# Redesigning a minibinder against a DUF3127 domain-containing protein

The target is a DUF3127 domain-containing protein from unclassified Bacteroidota.

Target sequence: MALDIEGKIIQIMPSTSGMSKAGKEWTKQEFVIETKDQYPRKVMMSVMGDKVNELKRFAVGNEIKASLNIESREYNGRWYTDVRAWKLEGNASAASDQQEDPFHPDNEPSFNGGDSSTDDLPF

Starting binder: SEEEEEEMIEALERLLAALIGAGDLTEEERRHYRRAFSYISLYRELERQGNEEAARELRRLILFQIDPELLARAAERLRQ

This is the structural model for those sequences.
Amino acid sequence: MALDIEGKIIQIMPSTSGMSKAGKEWTKQEFVIETKDQYPRKVMMSVMGDKVNELKRFAVGNEIKASLNIESREYNGRWYTDVRAWKLEGNASAASDQQEDPFHPDNEPSFNGGDSSTDDLPF
Amino acid sequence: SEEEEEEMIEALERLLAALIGAGDLTEEERRHYRRAFSYISLYRELERQGNEEAARELRRLILFQIDPELLARAAERLRQ
């Protein structure tokens, strides 16, 4: 069943990791998107394993389309459900069209201690 | 019925919003409630998309497989 959702990433949580009881290392990272409609909704989902690296290609503010699986497990008579993204698509990651103009276009300090009409500093 | 299921989703949504806002939660409880609330948000988005089959399946997962204690509390709240 195809479960797709589109939205803007509004939060990327730190990855977590651990060791399964079978001794296998796992890595999981949760993130939140906000949908684009008239009534935006926040949807939390996660990626695991090598998909964590795919998530790192994106940043808060990027728009993505996530393809989801919903996985349910029973443990001690209680069911646990996880929304897991297995595919991430977006326009802003590896082919960023951002100008190479960093956030430093005017990082150089400008020594101009007054306004343009001089009263203390003639030059 | 699907009408009853939708009423339960609304009751569960209100309950989760109240629990998240109460402020006396451990981090595990807060994460658990936020995750459950997010499943409802996904359900609403699937409805908006017109993806009726996926929305119906997720609604049933929320109501019957996610947390029976929360469901019981939402049902009691619905009777009020």
């Amino acid at each position: 069943m195809a479960l797709d959702i589109e939205g803007k990433i509004i939060q990327i949580m730190p990855s977590t990791s651990g060791m399964s009881k079978a001794g296998k290392e796992w890595t999981k990272q949760e993130f939140v998107i906000e949908t684009k409609d008239q009534y935006p909704r926040k949807v939390m989902m996660s990626v695991m394993g090598d998909k964590v690296n795919e998530l790192k290609r994106f940043a808060v503010g990027n728009e993505i389309k996530a393809s989801l699986n919903i996985e349910s497990r029973e443990y001690n008579g209680r069911w646990y459900t996880d929304v897991r993204a297995w595919k991430l698509e977006g326009n802003a990651s590896a082919a960023s069209d951002q100008q190479e103009d960093p956030f430093h276009p005017d990082n150089e300090p400008s020594f101009n201690g007054g306004d343009s009409s001089t009263d203390d500093l003639p030059f | 019925s699907e009408e009853e299921e939708e009423e339960m989703i609304e009751a569960l949504e209100r309950l989760l919003a109240a629990l998240i806002g109460a402020g006396d939660l451990t981090e595990e409880e807060r994460r658990h409630y936020r995750r459950a609330f997010s499943y409802i948000s996904l359900y609403r988005e699937l409805e908006r998309q017109g993806n009726e089959e996926a929305a119906r399946e997720l609604r049933r997962l929320i109501l019957f497989q996610i947390d029976p204690e929360l469901l019981a509390r939402a049902a009691e709240r619905l009777r009020q």

Every structure and binding outcome here is a prediction, and none is a measurement.

## R34M, Q49R and Q65E

Q: What do R34M and Q49R in binder helix 2 do alongside Q65E in helix 3?

A: Computed binding goes up. The starting binder has no reliable placement, but now Met34 rests against target Met44, Arg49 forms a salt bridge with target Asp4, and Glu65 touches target Trp79 and hydrogen-bonds to Thr81. The three effects cannot be separated. This variant becomes the parent sequence.

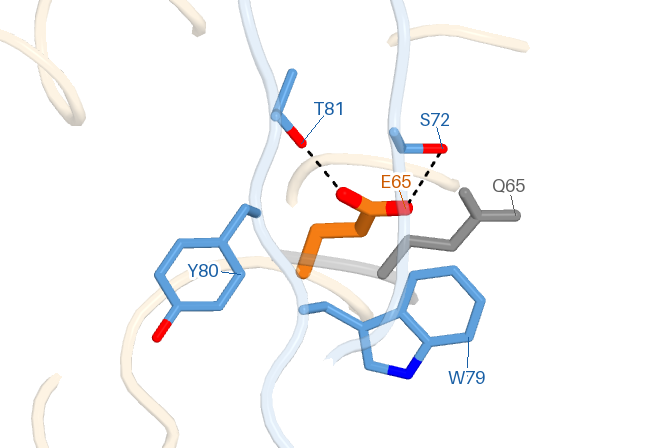
Q65E near target Trp79 and Thr81, with the old side chain gray, the new one orange and target residues blue. The close-ups each come from a single predicted structure, whose polar contacts are dashed; the description keeps to bonds found in a majority of the models.

## S41R

Q: How does S41R, a longer, positive side chain in helix 2, fare?

A: The calculation strongly disfavors it. Binder Ser41 lies against target Arg41 and hydrogen-bonds to the Lys42 backbone. With arginine, docking becomes uncertain, perhaps through crowding and charge repulsion.

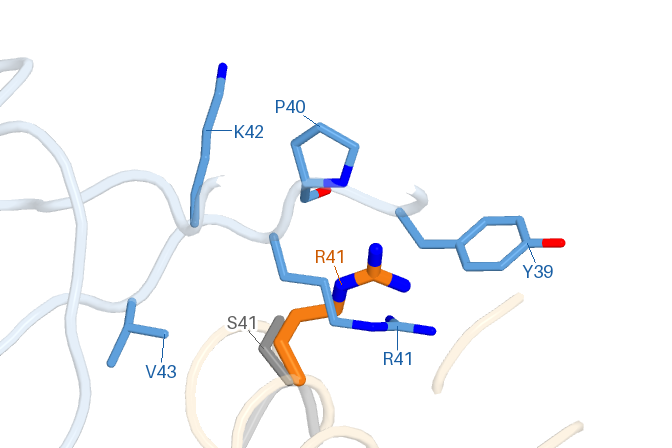
S41R overlaid on the parent pose, near target Arg41 and Lys42.

## R35H, S41N and E65P

Q: What happens when R35H and S41N accompany E65P?

A: Computed binding goes down, and no dependable pose remains. Losing binder Arg35's salt bridge to target Glu30 could contribute, as could disturbing Ser41's hydrogen bond or putting proline in helix 3.

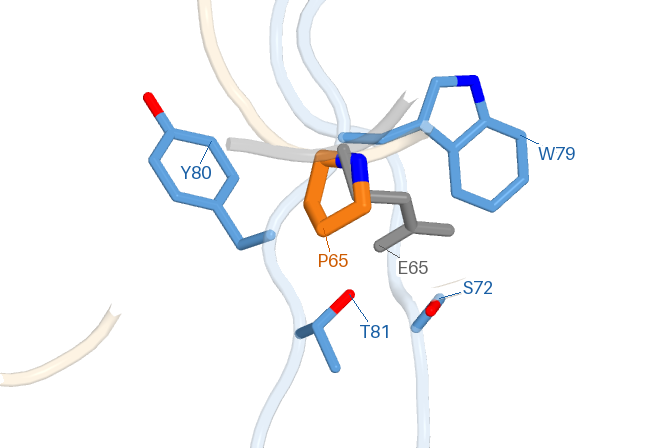
E65P beside target Trp79, Tyr80 and Thr81.

## E57S and L61K

Q: Do E57S and L61K, both in helix 3, matter?

A: Computed binding holds about level, so the parent sequence stays. Binder position 57 loses its contact with target Met1, while Lys61, like the leucine before it, only grazes target Ser72. Binder Arg49's salt bridge also disappears, suggesting it is dispensable.

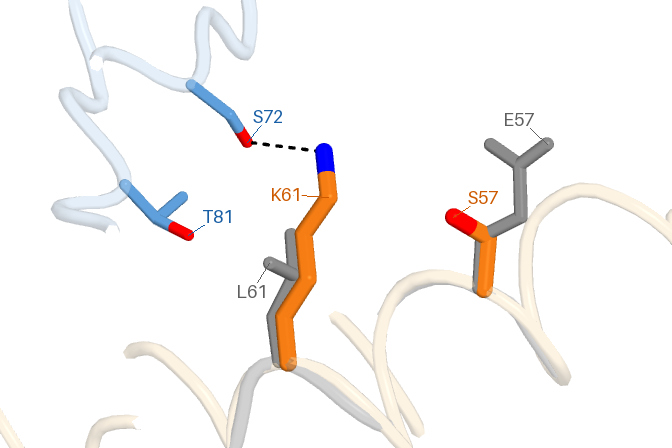
L61K and E57S with target Ser72 and Thr81, the old binder overlaid on the new pose.

## E45K and L61R

Q: What follows from adding positive charge through E45K and L61R?

A: Computed binding drops sharply. Binder Glu45 sits near the similarly negative target Asp37, so reversing its charge looks attractive. Yet the variant cannot be placed reliably, and the parent's contacts do not explain why.

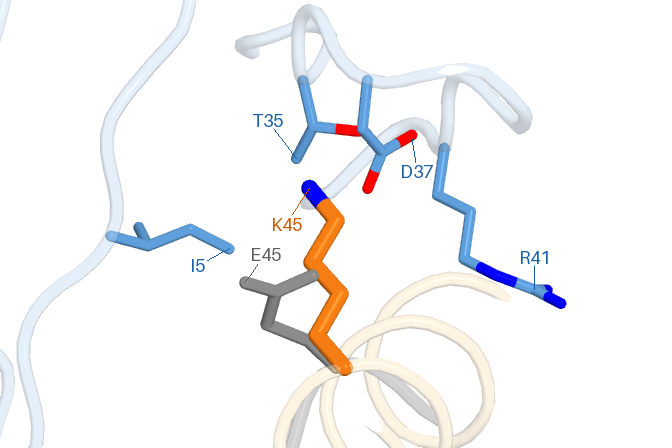
E45K overlaid on the parent pose, near target Asp37 and Arg41.

## R48T and E65L

Q: How does removing two charges with R48T and E65L play out?

A: Computed binding is about unchanged, and neither replacement is kept. Binder position 48 trades a salt bridge with target Asp37 for a hydrogen bond to Arg41. Binder Leu65 touches target Thr81 without hydrogen bonding. A new salt bridge between binder Glu45 and target Arg41 may compensate.

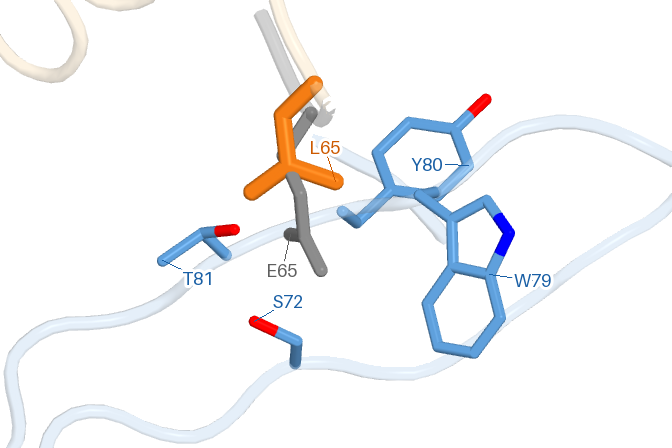
E65L beside target Trp79 and Thr81.

## S41E and E65Q

Q: What if S41E adds a negative charge while E65Q removes one?

A: The calculation disfavors the pair, leaving the pose uncertain. Glutamate might seem to suit target Arg41, but it may be too long to fit where binder Ser41 meets the target backbone. E65Q could also contribute.

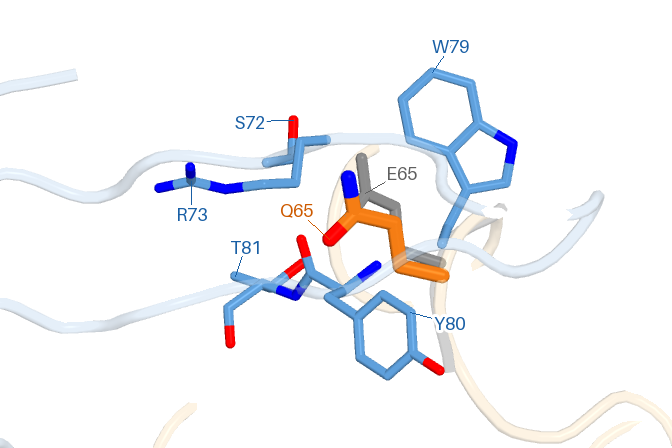
E65Q overlaid on the parent pose, near target Trp79 and Thr81.

## M34S

Q: What does the small, polar replacement M34S do in helix 2?

A: Computed binding goes down steeply, and the binder loses its defined placement. Serine probably cannot supply the nonpolar contact that binder Met34 makes with target Met44.

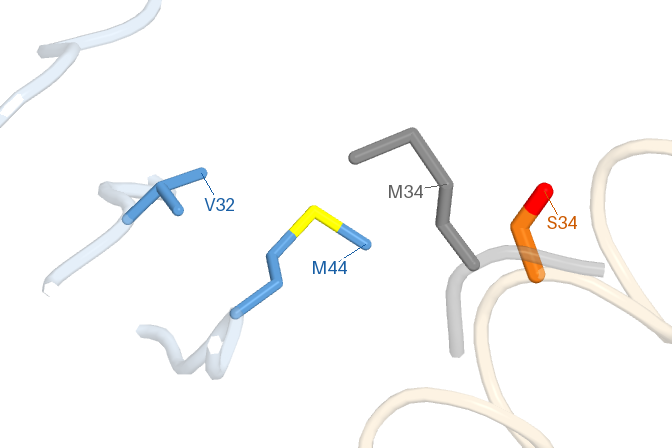
M34S near target Val32 and Met44.

## E13D and L58F

Q: How do E13D in helix 1 and L58F in helix 3 fare together?

A: The calculation favors them, and both enter the parent sequence. Binder Asp13 preserves the salt bridge to target Arg41. Binder Phe58 keeps leucine's contact with target Ile70 and also reaches Met1. Broader hydrophobic coverage plausibly helps, though neither replacement is tested alone.

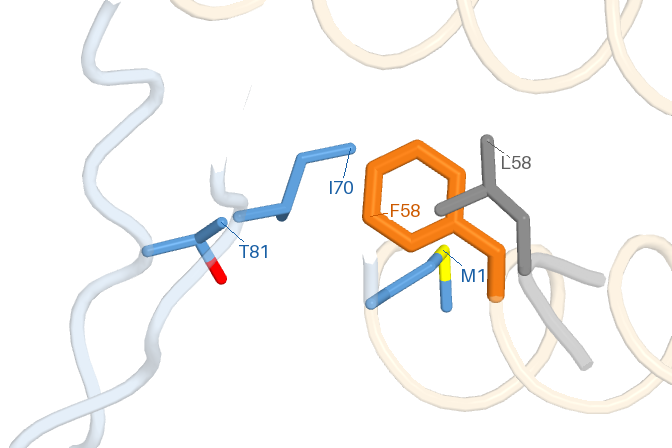
L58F among target Met1, Ile70 and Thr81.

## Y39R and F58Y

Q: What comes of changing two aromatics with Y39R and F58Y?

A: Computed binding falls a long way, with no trustworthy pose. Binder Tyr39 normally lies against target Thr81 and Val83 and hydrogen-bonds to the Thr81 backbone. Arginine may fit there poorly, or binder Tyr58's hydroxyl may be unwelcome beside target Met1 and Ile70.

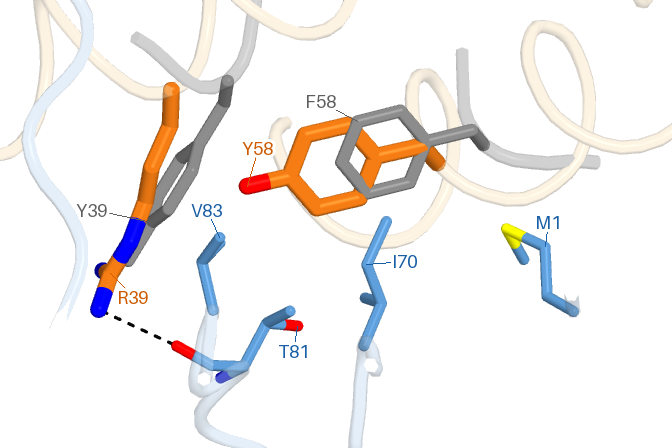
F58Y and Y39R with target Met1, Ile70, Thr81 and Val83.

## R31H

Q: What is the effect of R31H in helix 2?

A: Computed binding goes up, and the replacement is carried forward. Binder Arg31 touches target Met13 and forms a salt bridge with Glu30. Histidine instead hydrogen-bonds to that glutamate and nestles against both it and target Met44. A compact ring apparently suits this spot better than a long, charged chain.

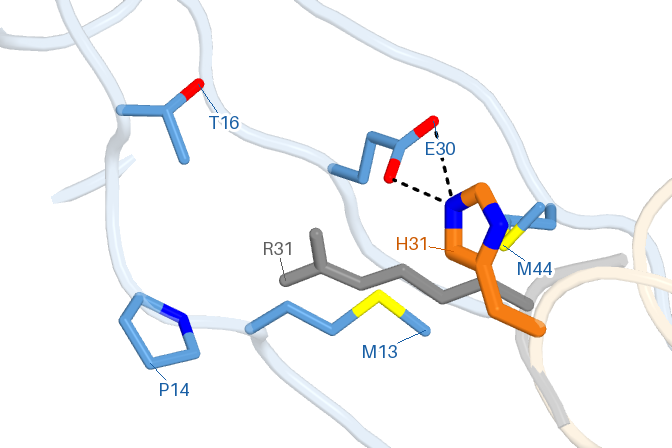
R31H near target Met13, Glu30 and Met44.

## R35I, L42K and E65V

Q: Where does combining R35I, L42K and E65V lead?

A: The variant is heavily disfavored by the calculation and docks unreliably. Binder Leu42 contacts target Val43 and Val83, where burying a lysine would probably be costly. Binder Val65 also lacks glutamate's hydrogen-bonding group, so the cause may be shared.

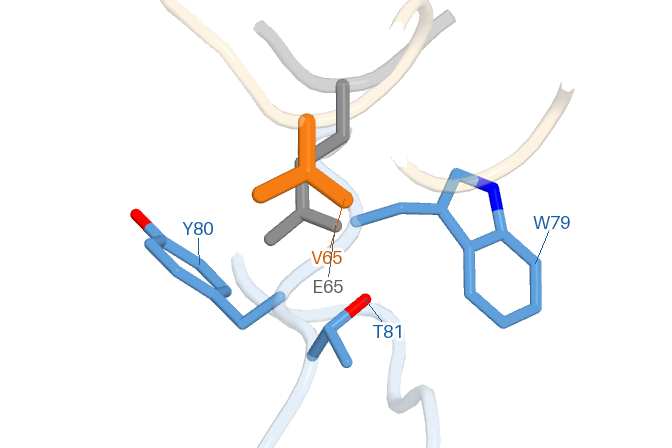
E65V overlaid on the parent pose, near target Trp79, Tyr80 and Thr81.

## R44Y and L61I

Q: What do R44Y in helix 2 and L61I in helix 3 bring?

A: Computed binding goes up greatly, giving a new parent sequence. Binder Tyr44 keeps the contact with target Arg41 while removing a positive charge beside it. Binder Ile61 still touches target Ser72 and adds Trp79. Reduced repulsion and fuller packing may both contribute.

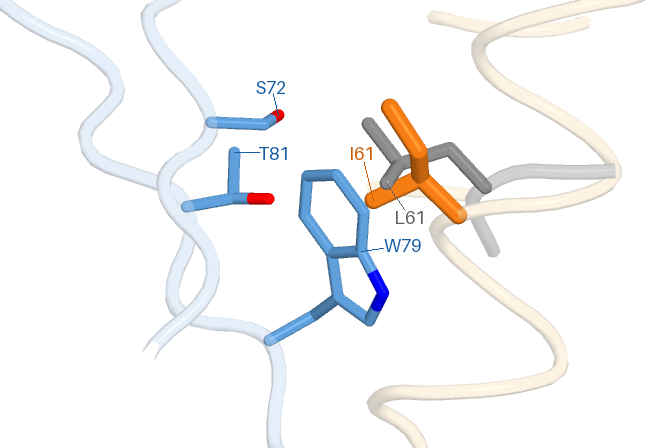
L61I beside target Ser72, Trp79 and Thr81.

## G23A, S41A and F58I

Q: How does the loop replacement G23A fare with S41A and F58I?

A: Computed binding goes down markedly. Binder Ala41 still touches target Arg41 but loses serine's hydrogen bonds to it and to the Lys42 backbone. Binder Ile58 no longer reaches target Thr81. These losses seem likelier causes than binder position 23, which makes no lasting contact.

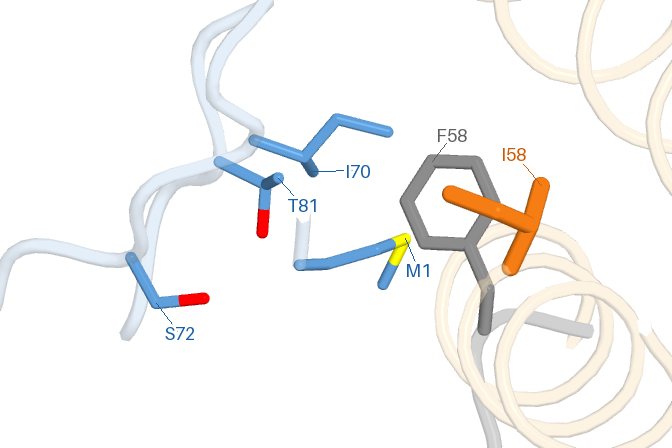
F58I near target Met1, Ile70 and Thr81.

## D24P, L42I and F64R

Q: What results from D24P in a loop, together with L42I and F64R?

A: The calculation strongly disfavors this variant. Binder Ile42 retains target Val43 and Val83 but loses Ile70. Binder Arg64 gains a hydrogen bond to target Ser72, yet offers Trp79 no aromatic ring. Either could matter, as could the proline, although it has no persistent target contact.

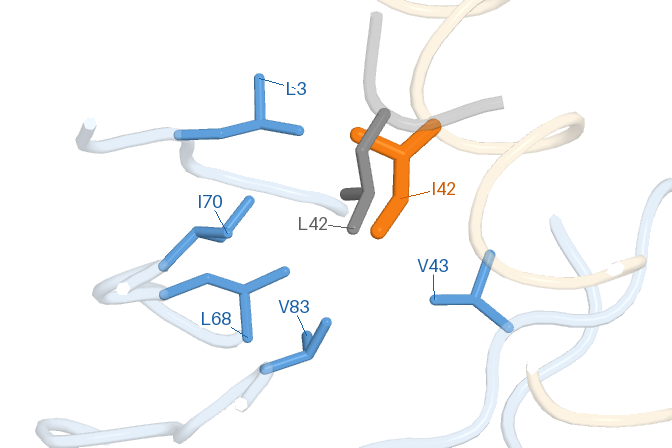
L42I among target Val43, Ile70 and Val83.

## S41A and F64R

Q: What happens when S41A and F64R are paired?

A: Computed binding drops far below that of the parent sequence. Binder Ser41's hydrogen bonds vanish again, and Arg64 only brushes target Trp79, against which phenylalanine sits. Their individual costs remain unresolved.

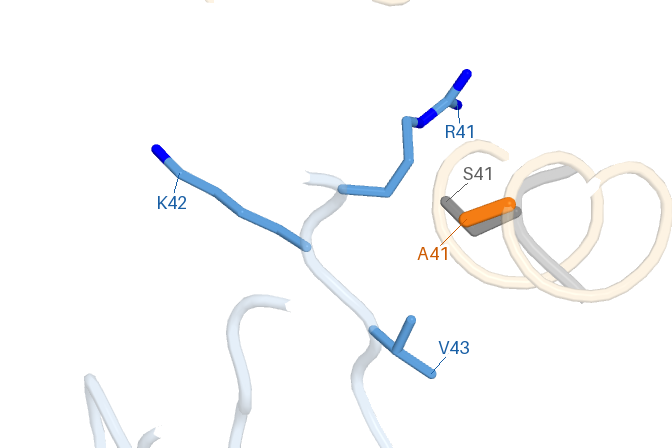
S41A beside target Arg41, Lys42 and Val43.

## L46Y

Q: How does the interface respond to L46Y in helix 2?

A: Computed binding goes down substantially. Binder Leu46 touches target Met1, whereas tyrosine meets target Leu3 and hydrogen-bonds to the Asp4 backbone. The binder shifts, losing contacts with target Met13, Glu30 and Met44, which probably outweighs the gains.

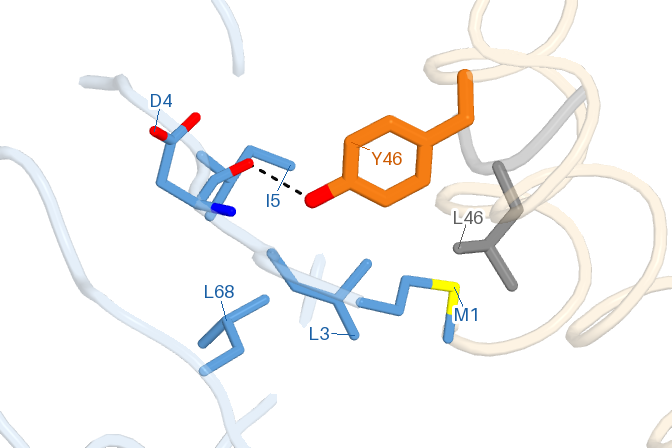
L46Y near target Met1, Leu3 and Asp4.

## F58I and D67T

Q: What does F58I do alongside the loop replacement D67T?

A: The pair is strongly disfavored by the calculation. Binder Ile58 again loses target Thr81, and binder Arg35 switches from target Glu30 to Asp82. Binder position 67 makes no stable contact, making the missing ring the likelier cause.

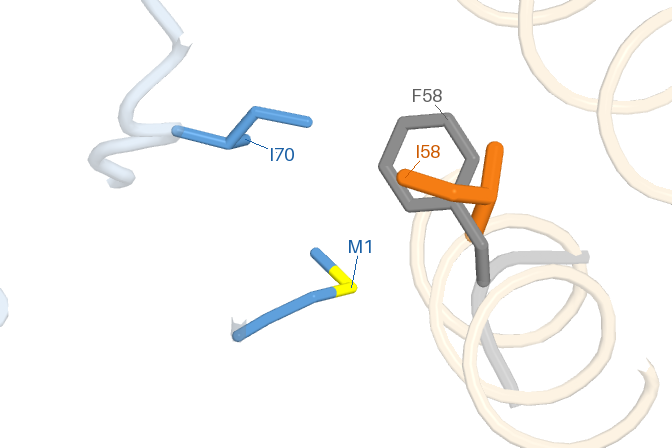
F58I with target Met1 and Ile70, the old binder overlaid on the new pose.

## R35L and E65V

Q: What if R35L and E65V make two charged positions hydrophobic?

A: Computed binding falls sharply. Binder Leu35 keeps touching target Met44 but cannot form the salt bridge to Glu30. Binder Val65 only skims target Trp79 and Thr81, without glutamate's hydrogen bonds. Both losses plausibly contribute.

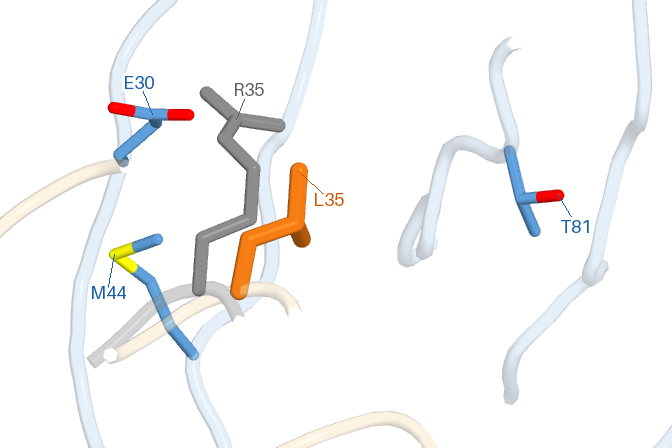
R35L near target Glu30, Met44 and Thr81.

## What the predictions favor

The best design carries E13D, R31H, R34M, R44Y, Q49R, L58F, L61I and Q65E, and its computed binding is far above that of the start.

Final binder: SEEEEEEMIEALDRLLAALIGAGDLTEEERHHYMRAFSYISLYYELERRGNEEAAREFRRIILFEIDPELLARAAERLRQ

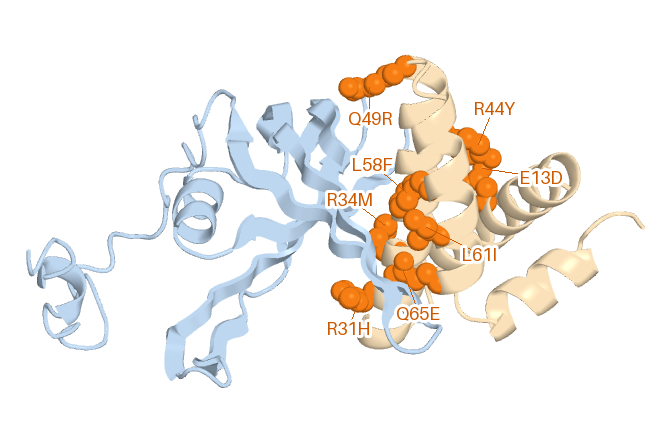
The final complex, with the target pale blue, the binder pale orange and side chains that differ from the start as orange spheres.

The predictions favor binder helices 2 and 3 lying across the target's strands, with well-fitted hydrophobic side chains. Binder Met34 covers target Met44, while binder Tyr39 and Leu42 meet target Val83. Binder Phe58 spans target Met1, Ile70 and Thr81, and binder Ile61 and Phe64 contact target Trp79.

Among polar contacts, the calculation prefers binder His31 and Arg35 beside target Glu30, and a small hydrogen-bonding serine at binder position 41. Around target Arg41, the favored design places an acidic Asp13 and an uncharged Tyr44. Binder Glu65 hydrogen-bonds to target Thr81, although leucine there is tolerated alongside R48T.

The clearest things to avoid in the binder, each disfavored by the calculation on its own, are arginine at 41, serine at 34 and tyrosine at 46. Combined replacements also argue, less directly, against charges at 39, 42 or 64 and against giving up Arg35 or Phe58.